A lone phenylalanine sits in a loop of this site on the DUF2922 domain-containing protein from Lactobacillus, a site that also takes in a helix and strand residues. The binder is an antibody Fv. All structures and binding effects described here are computed, not measured.

Target: MNKVLKLIFNNSKGKTSVITLHNPKSVDADTAKAAMQKIIDANIFDNAEINPYATIVGAKYYETQSTPIFDAE

Starting Fv: VH: QVQLQQSGPGLVKPSQTLSLTCGISGDSISNTGSSWNWLRQSPSRGLEWLGRTFYKSKWLNDYAVSMKSRITINPDTSRNQFSLQLNSVTPEDTAVYYCARRGGIGGGRGRTAFNVWGRGTLVTVSS VL: QSVLTQPPSASGTPGQRVTISCSGSSSFIEYGGANWYQQVPGKPPKLLIYYANKRPSGVSDRFSGSKSGTSASLAISGLQSEDEADYYCEAFEILNGEFVFGGGTKLTVL

The two are predicted to dock like this:
Amino acid sequence: MNKVLKLIFNNSKGKTSVITLHNPKSVDADTAKAAMQKIIDANIFDNAEINPYATIVGAKYYETQSTPIFDAE
Amino acid sequence: QVQLQQSGPGLVKPSQTLSLTCGISGDSISNTGSSWNWLRQSPSRGLEWLGRTFYKSKWLNDYAVSMKSRITINPDTSRNQFSLQLNSVTPEDTAVYYCARRGGIGGGRGRTAFNVWGRGTLVTVSS
Amino acid sequence: QSVLTQPPSASGTPGQRVTISCSGSSSFIEYGGANWYQQVPGKPPKLLIYYANKRPSGVSDRFSGSKSGTSASLAISGLQSEDEADYYCEAFEILNGEFVFGGGTKLTVL
Repeated sequence: MNKVLKLIFNNSKGKTSVITLHNPKSVDADTAKAAMQKIIDANIFDNAEINPYATIVGAKYYETQSTPIFDAE
Repeated sequence: QVQLQQSGPGLVKPSQTLSLTCGISGDSISNTGSSWNWLRQSPSRGLEWLGRTFYKSKWLNDYAVSMKSRITINPDTSRNQFSLQLNSVTPEDTAVYYCARRGGIGGGRGRTAFNVWGRGTLVTVSS
Repeated sequence: QSVLTQPPSASGTPGQRVTISCSGSSSFIEYGGANWYQQVPGKPPKLLIYYANKRPSGVSDRFSGSKSGTSASLAISGLQSEDEADYYCEAFEILNGEFVFGGGTKLTVL
């Protein structure tokens, strides 16, 4: 089972910018929003022309699963 | 050149409050390109970031999750310094405490690091 | 405990190249890299590398950095006796929203 947490922002040009965490621990909405606000405030982005983490859009888990039909020997 | 001067007592009794001060020369505490940080270092826990104060439209604080119930960091703009208060200390709080500036390197936005450090203050928590 | 993993020690002989790794699955390393610090005993840490691979003014070009995924690496080429020190990586931990350090690597020059 492959589960990721996506933290979804708009950049300063209004386009989506996503941080993906692999195998995340469970978080509630208040914790995720607080972390995202700290990313916005942290001044850790690397592009003076575009602020990649300008506003919060949301956070969601994304989960994929494959079920084998058969495996070759 | 930016320099940080630490001051405060080196011995604190358990359950008391640890208080340290960091003076800034060569930069302004209100510089929006900088944040003003406290860290500590011990053999058992290594380097730990404790928290910061910084100005972004208003004065803001960020604290490490493990510390936020006991820690306060305050700017003092008139003296160009910032303080650390850590309440209810135990011997586990014994460490070398550092203040540090985190700011842009080479003038680029978003490329920040702890580029200026105080000399460190050993604080021992003991009866 | 640190959320960034470094080997506790590394060693080399003068003139050799040594690398020190740093990894953390919940860190910002993938998006902005790691910062690296050198610490000589009794002194505060000194910045060596920022933003994965940039050197501040005054740092020798024998020091270089890189990142791949959630891992970062510091390389020291042309190893010299004065490189014997502790080396720390630092990155932003995404979920707690805080700066975190690796446990440090003690480099011995043989």

Numbering runs sequentially along each chain. Binder residues carry VH or VL, and unprefixed residues are the target's. Each mutant is made from, and compared with, the incumbent, the best design so far.

What does VL G97S do, at a CDR-L3 glycine that only grazes K38? The modelled interface deteriorates. The serine packs against K38, but VL N96 loses its backbone hydrogen bond to that lysine and VL F92 leaves I39, so the added side chain may disturb its loop.

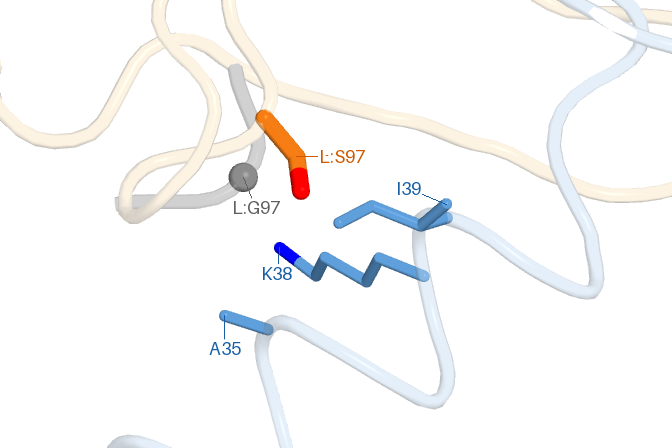
VL G97S near A35, K38 and I39, with the old side chain gray, the new one orange and target residues blue. Here and below, any dashes link polar atoms that lie close in one sampled model; the text counts only contacts that most of the models share.

How does VH F54I + VL F28V + VL I94T + VL L95N fare, when the old side chains touch, respectively, D41, I19 and Y53, L21, and L21 and V27? It is predicted to bind far more weakly. No reliable pose emerges. Shrinking the aromatics while making CDR-L3 more polar plausibly removes too much hydrophobic contact.

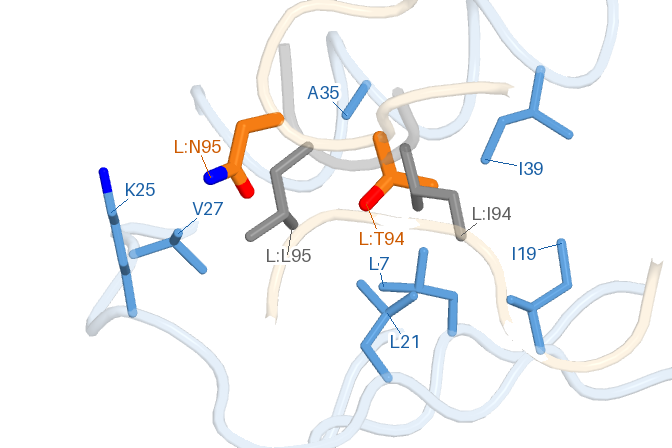
VL I94T + VL L95N, shown with I19, L21, V27 and I39.

What follows from VL I94L, where the isoleucine rests on L21? The modelled interface improves, and this mutant becomes the incumbent. The leucine reaches I19 and I39, while VL S26 gains packing with H22. Its different branching may fit better between strand and helix in this setting.

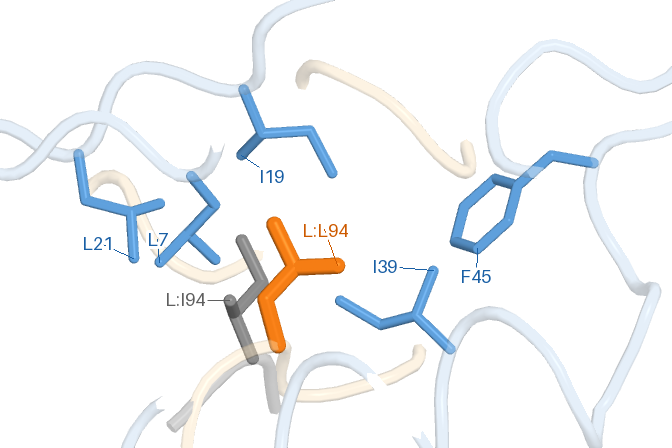
VL I94L among L7, I19, L21, I39 and F45.

VH L60 brushes D41, VL F92 covers I39 and I44, and VL L95 touches L21, so what comes of VH L60Y + VL F92L + VL L95E? Predicted binding weakens. In a shifted pose, VH Y60 finds no lasting partner, VL L92 exchanges I44 for A42, and VL E95 forms a salt bridge with K25. That charge pair apparently cannot offset the losses, which include the hold of VL S26 on H22.

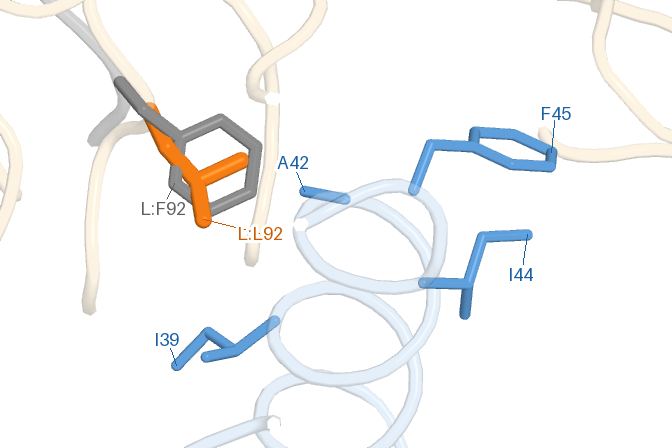
VL F92L beside I39, A42, I44 and F45.

What about VL Y31R + VL L94P + VL G97E, where the tyrosine contacts I19 and the T20 backbone, the leucine meets I19 and I39, and the glycine skims K38? The modelled interface deteriorates sharply. Without a dependable pose, contacts cannot say why, though proline could distort CDR-L3 and new charges may suit this hydrophobic patch poorly.

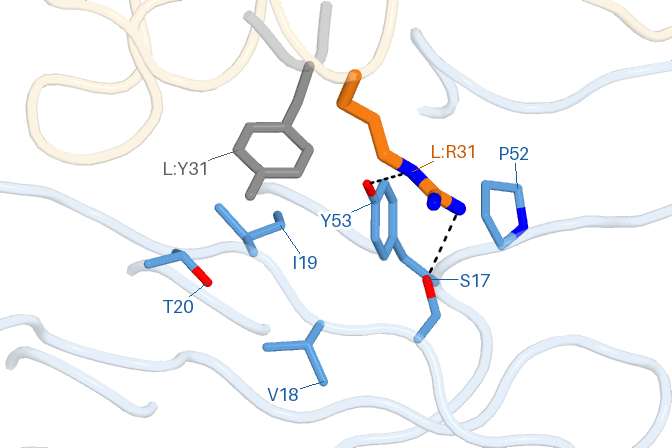
VL Y31R, shown with I19, T20 and Y53.

How does VH R52G + VL Y51I + VL L95Y + VL G97S compare, given that the arginine grazes K38 and A42, the old tyrosine has no stable contact, the leucine touches L21 and the glycine skims K38? It is predicted to bind more tightly, and all four mutations carry forward. VL Y95 spans L21, K25 and V27 and hydrogen-bonds to the K25 backbone. VL I51 meets F45, VL S97 meets K38, and VH G52 holds nothing. Elsewhere, VH D62 pairs with K38 and VH R109 bonds to the backbones of D46 and N47. No single mutation can be credited, but VL G97S was unfavorable alone, so its companions or the changed background probably matter.

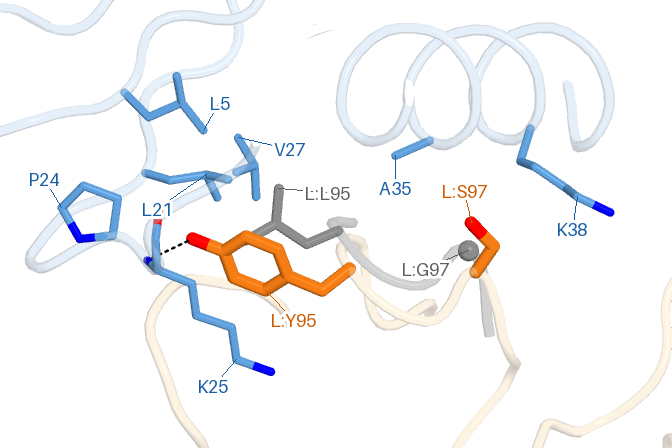
VL L95Y + VL G97S near L21, K25, V27 and K38.

What happens with VH F54Y + VH G110Q + VH R111E + VL S26T, where the phenylalanine lies against D41 and the others bond, in order, to the target backbone at D46, at D41 and N43, and at H22? Predicted binding is much weaker. The pose moves, VH Y54 only brushes D41, and the other three lose steady contact. A glutamate near acidic D41 and D46 may be repelled, and losing glycine may reshape CDR-H3.

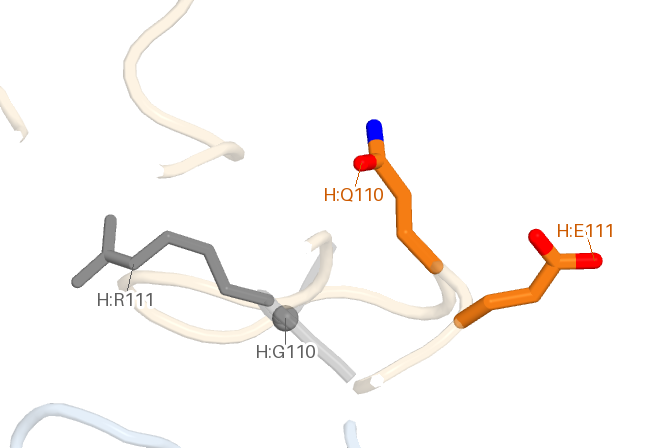
VH R111E + VH G110Q, with the old binder laid onto the new pose.

What is the effect of VH R109T, when this CDR-H3 arginine packs and forms a salt bridge with D46 and bonds to the D46 and N47 backbones? The modelled interface deteriorates greatly. Threonine manages only a hydrogen bond to D46, and VL I51 leaves F45. As the mutation stands alone, arginine's reach and positive charge likely matter at this acidic loop.

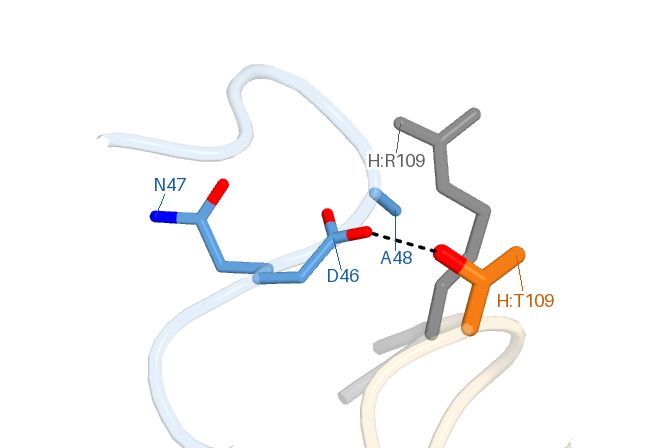
VH R109T beside D46, N47 and A48.

Where does VH F54V + VL I51Y + VL Y95F + VL S97N lead, replacing residues that touch, respectively, D41, F45, the patch of L21, K25 and V27, and K38? The mutant is expected to bind far more weakly. The pose changes, VH V54 and VL Y51 barely reach the target, and VL N97 stays on K38. VL F95 still packs, adding T31, but has no hydroxyl for the K25 backbone. Lost salt bridges from VH K56 to D41 and VH R109 to D46 probably contribute.

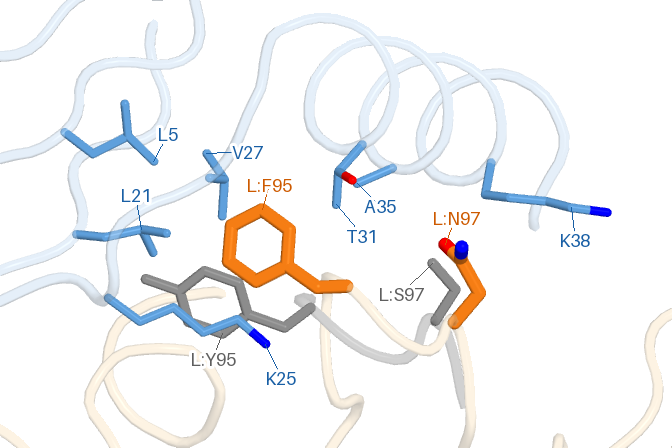
VL Y95F + VL S97N near L21, K25, V27, T31 and K38.

With VH F54 against D41, VH L60 grazing it and VL S26 holding H22, what does VH F54A + VH L60K + VL S26I do? The modelled interface deteriorates. VH K60 gains a salt bridge to D41, but VH K56 loses its own, and VH D62 no longer pairs with K38. The alanine and isoleucine make no stable contact, so the new lysine seems merely to replace one interaction while others disappear.

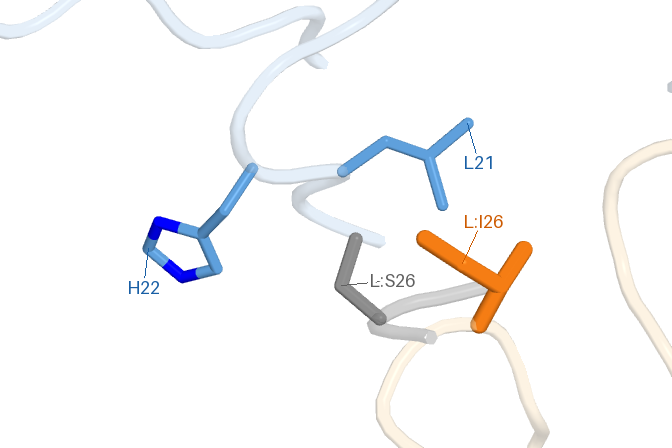
VL S26I, shown with L21 and H22.

What does the reversion VL L94I bring, now that the leucine lies on L21 and I39? Predicted binding tightens, giving a new incumbent. Isoleucine keeps the same partners, and VL I29 gains F45. These contacts explain little, but the opposite preference earlier suggests that the better isomer depends on its neighbors, now including VL Y95.

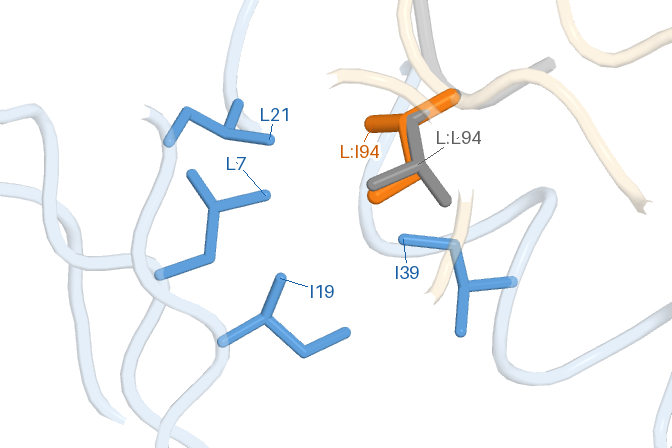
VL L94I among L7, I19, L21 and I39.

How does VH G110Y fare, where the glycine bonds backbone to backbone with D46? It is predicted to bind much more weakly. The ring packs against N43, F45 and D46, yet that backbone bond vanishes, as do those from VH R109 to D46 and VH T112 to I44. Glycine probably permits a loop shape that extra packing cannot make up for.

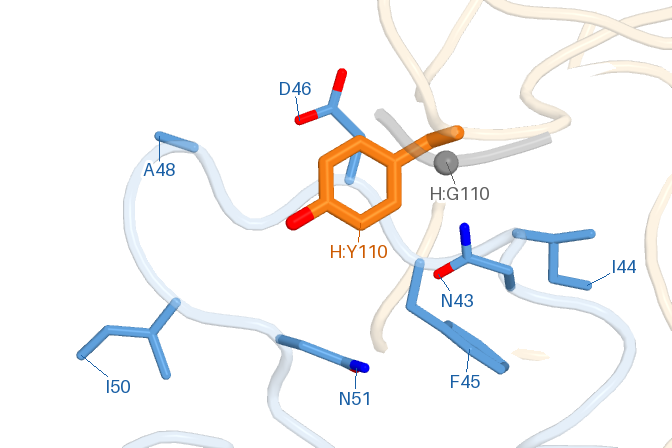
VH G110Y near N43, I44, F45 and D46.

And VH N61P, at a CDR-H2 asparagine that hardly reaches K38? The modelled interface deteriorates severely. Proline has no steady partner, neighboring VH D62 loses its salt bridge to K38, and CDR-H3 loses bonds to the I44 and D46 backbones. Its rigid ring may alter the backbone enough to affect distant contacts.

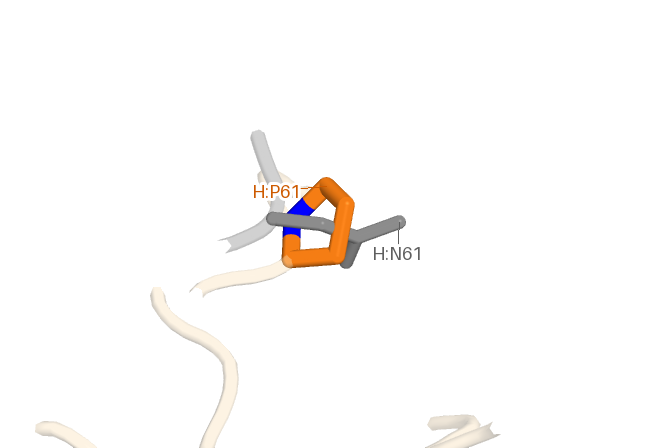
A close-up of VH N61P.

What results from VH R111L + VL S26A + VL G32Q, when the arginine bonds to the D41 and N43 backbones, the serine holds H22 and the glycine skims F45? Much weaker binding is predicted. VH L111 keeps only the N43 bond, VL A26 releases H22, and VL Q32 engages I44 and F45. The glutamine may compete with CDR-H3, which loses bonds to I44 and D46, though the effects cannot be separated.

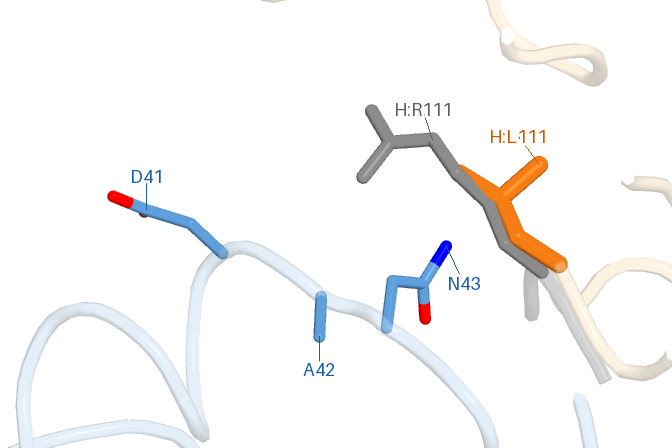
VH R111L beside D41, A42 and N43.

How does VH G110I + VL S26P + VL I51Y + VL F92I turn out, where the first three positions contact D46, H22 and F45, and the phenylalanine covers I39, A42 and I44? The modelled interface deteriorates. The binder repositions, placing VH I110 on D41, VL P26 on L21, VL Y51 on A42 and I44, and VL I92 on K38 and I39. Again, new packing seems not to repay lost backbone bonds to D46.

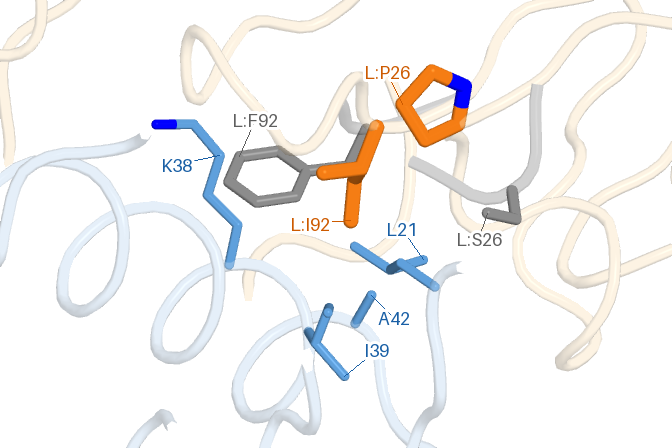
VL F92I + VL S26P with L21, K38, I39 and A42, the old binder laid onto the new pose.

What does VL I29L + VL E30G + VL Y31S do in CDR-L1, where the isoleucine touches F45, the glutamate grazes T20 and H22, and the tyrosine brushes Y53? The modelled interface improves, and the mutant becomes the incumbent. VL L29 packs against I19, I39, F45 and Y53, while VL G30 only skims F45 and VL S31 has no lasting contact. Smaller neighbors may let the leucine settle into this hydrophobic cluster.

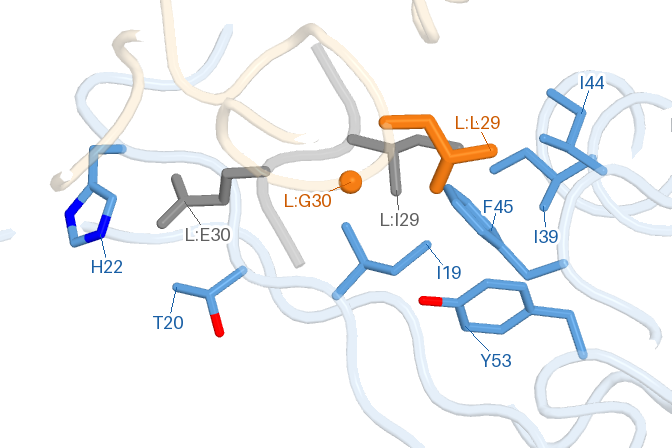
VL I29L + VL E30G near I19, I39, F45 and Y53.

This design is the best overall and is predicted to bind far more tightly than the start. It carries VH R52G + VL I29L + VL E30G + VL Y31S + VL Y51I + VL L95Y + VL G97S.

Final Fv: VH: QVQLQQSGPGLVKPSQTLSLTCGISGDSISNTGSSWNWLRQSPSRGLEWLGGTFYKSKWLNDYAVSMKSRITINPDTSRNQFSLQLNSVTPEDTAVYYCARRGGIGGGRGRTAFNVWGRGTLVTVSS VL: QSVLTQPPSASGTPGQRVTISCSGSSSFLGSGGANWYQQVPGKPPKLLIYIANKRPSGVSDRFSGSKSGTSASLAISGLQSEDEADYYCEAFEIYNSEFVFGGGTKLTVL

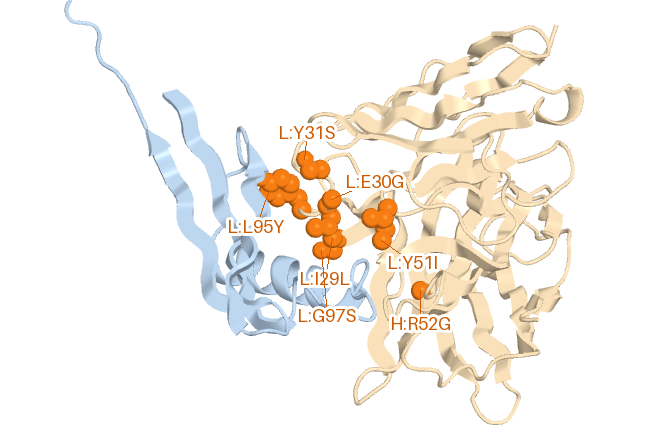
The final complex, with the target pale blue, the binder pale orange and side chains that differ from the start as orange spheres.

The predictions favor a hydrophobic VL surface over I19, L21, I39, I44 and F45, supplied by aliphatic VL L29, VL I51 and VL I94 and aromatic VL F92 and VL F99. At its edge, they favor residues that both pack and hydrogen-bond to target backbone: VL Y95 at K25 and VL S26 at H22.

From VH they favor complementary charge, with VH K56 at D41, VH D62 at K38 and VH R109 at D46, alongside the ring of VH F54 against D41. VH R109, VH G110, VH R111 and VH T112 bond along the target backbone between D41 and N47, and single mutants support keeping the first as a long cation and the second as glycine. The predictions disfavor bulk at VH G110, proline at VH N61, combinations that make the hydrophobic CDR-L3 positions polar, and new side-chain contacts bought at the cost of CDR-H3's backbone hydrogen bonds.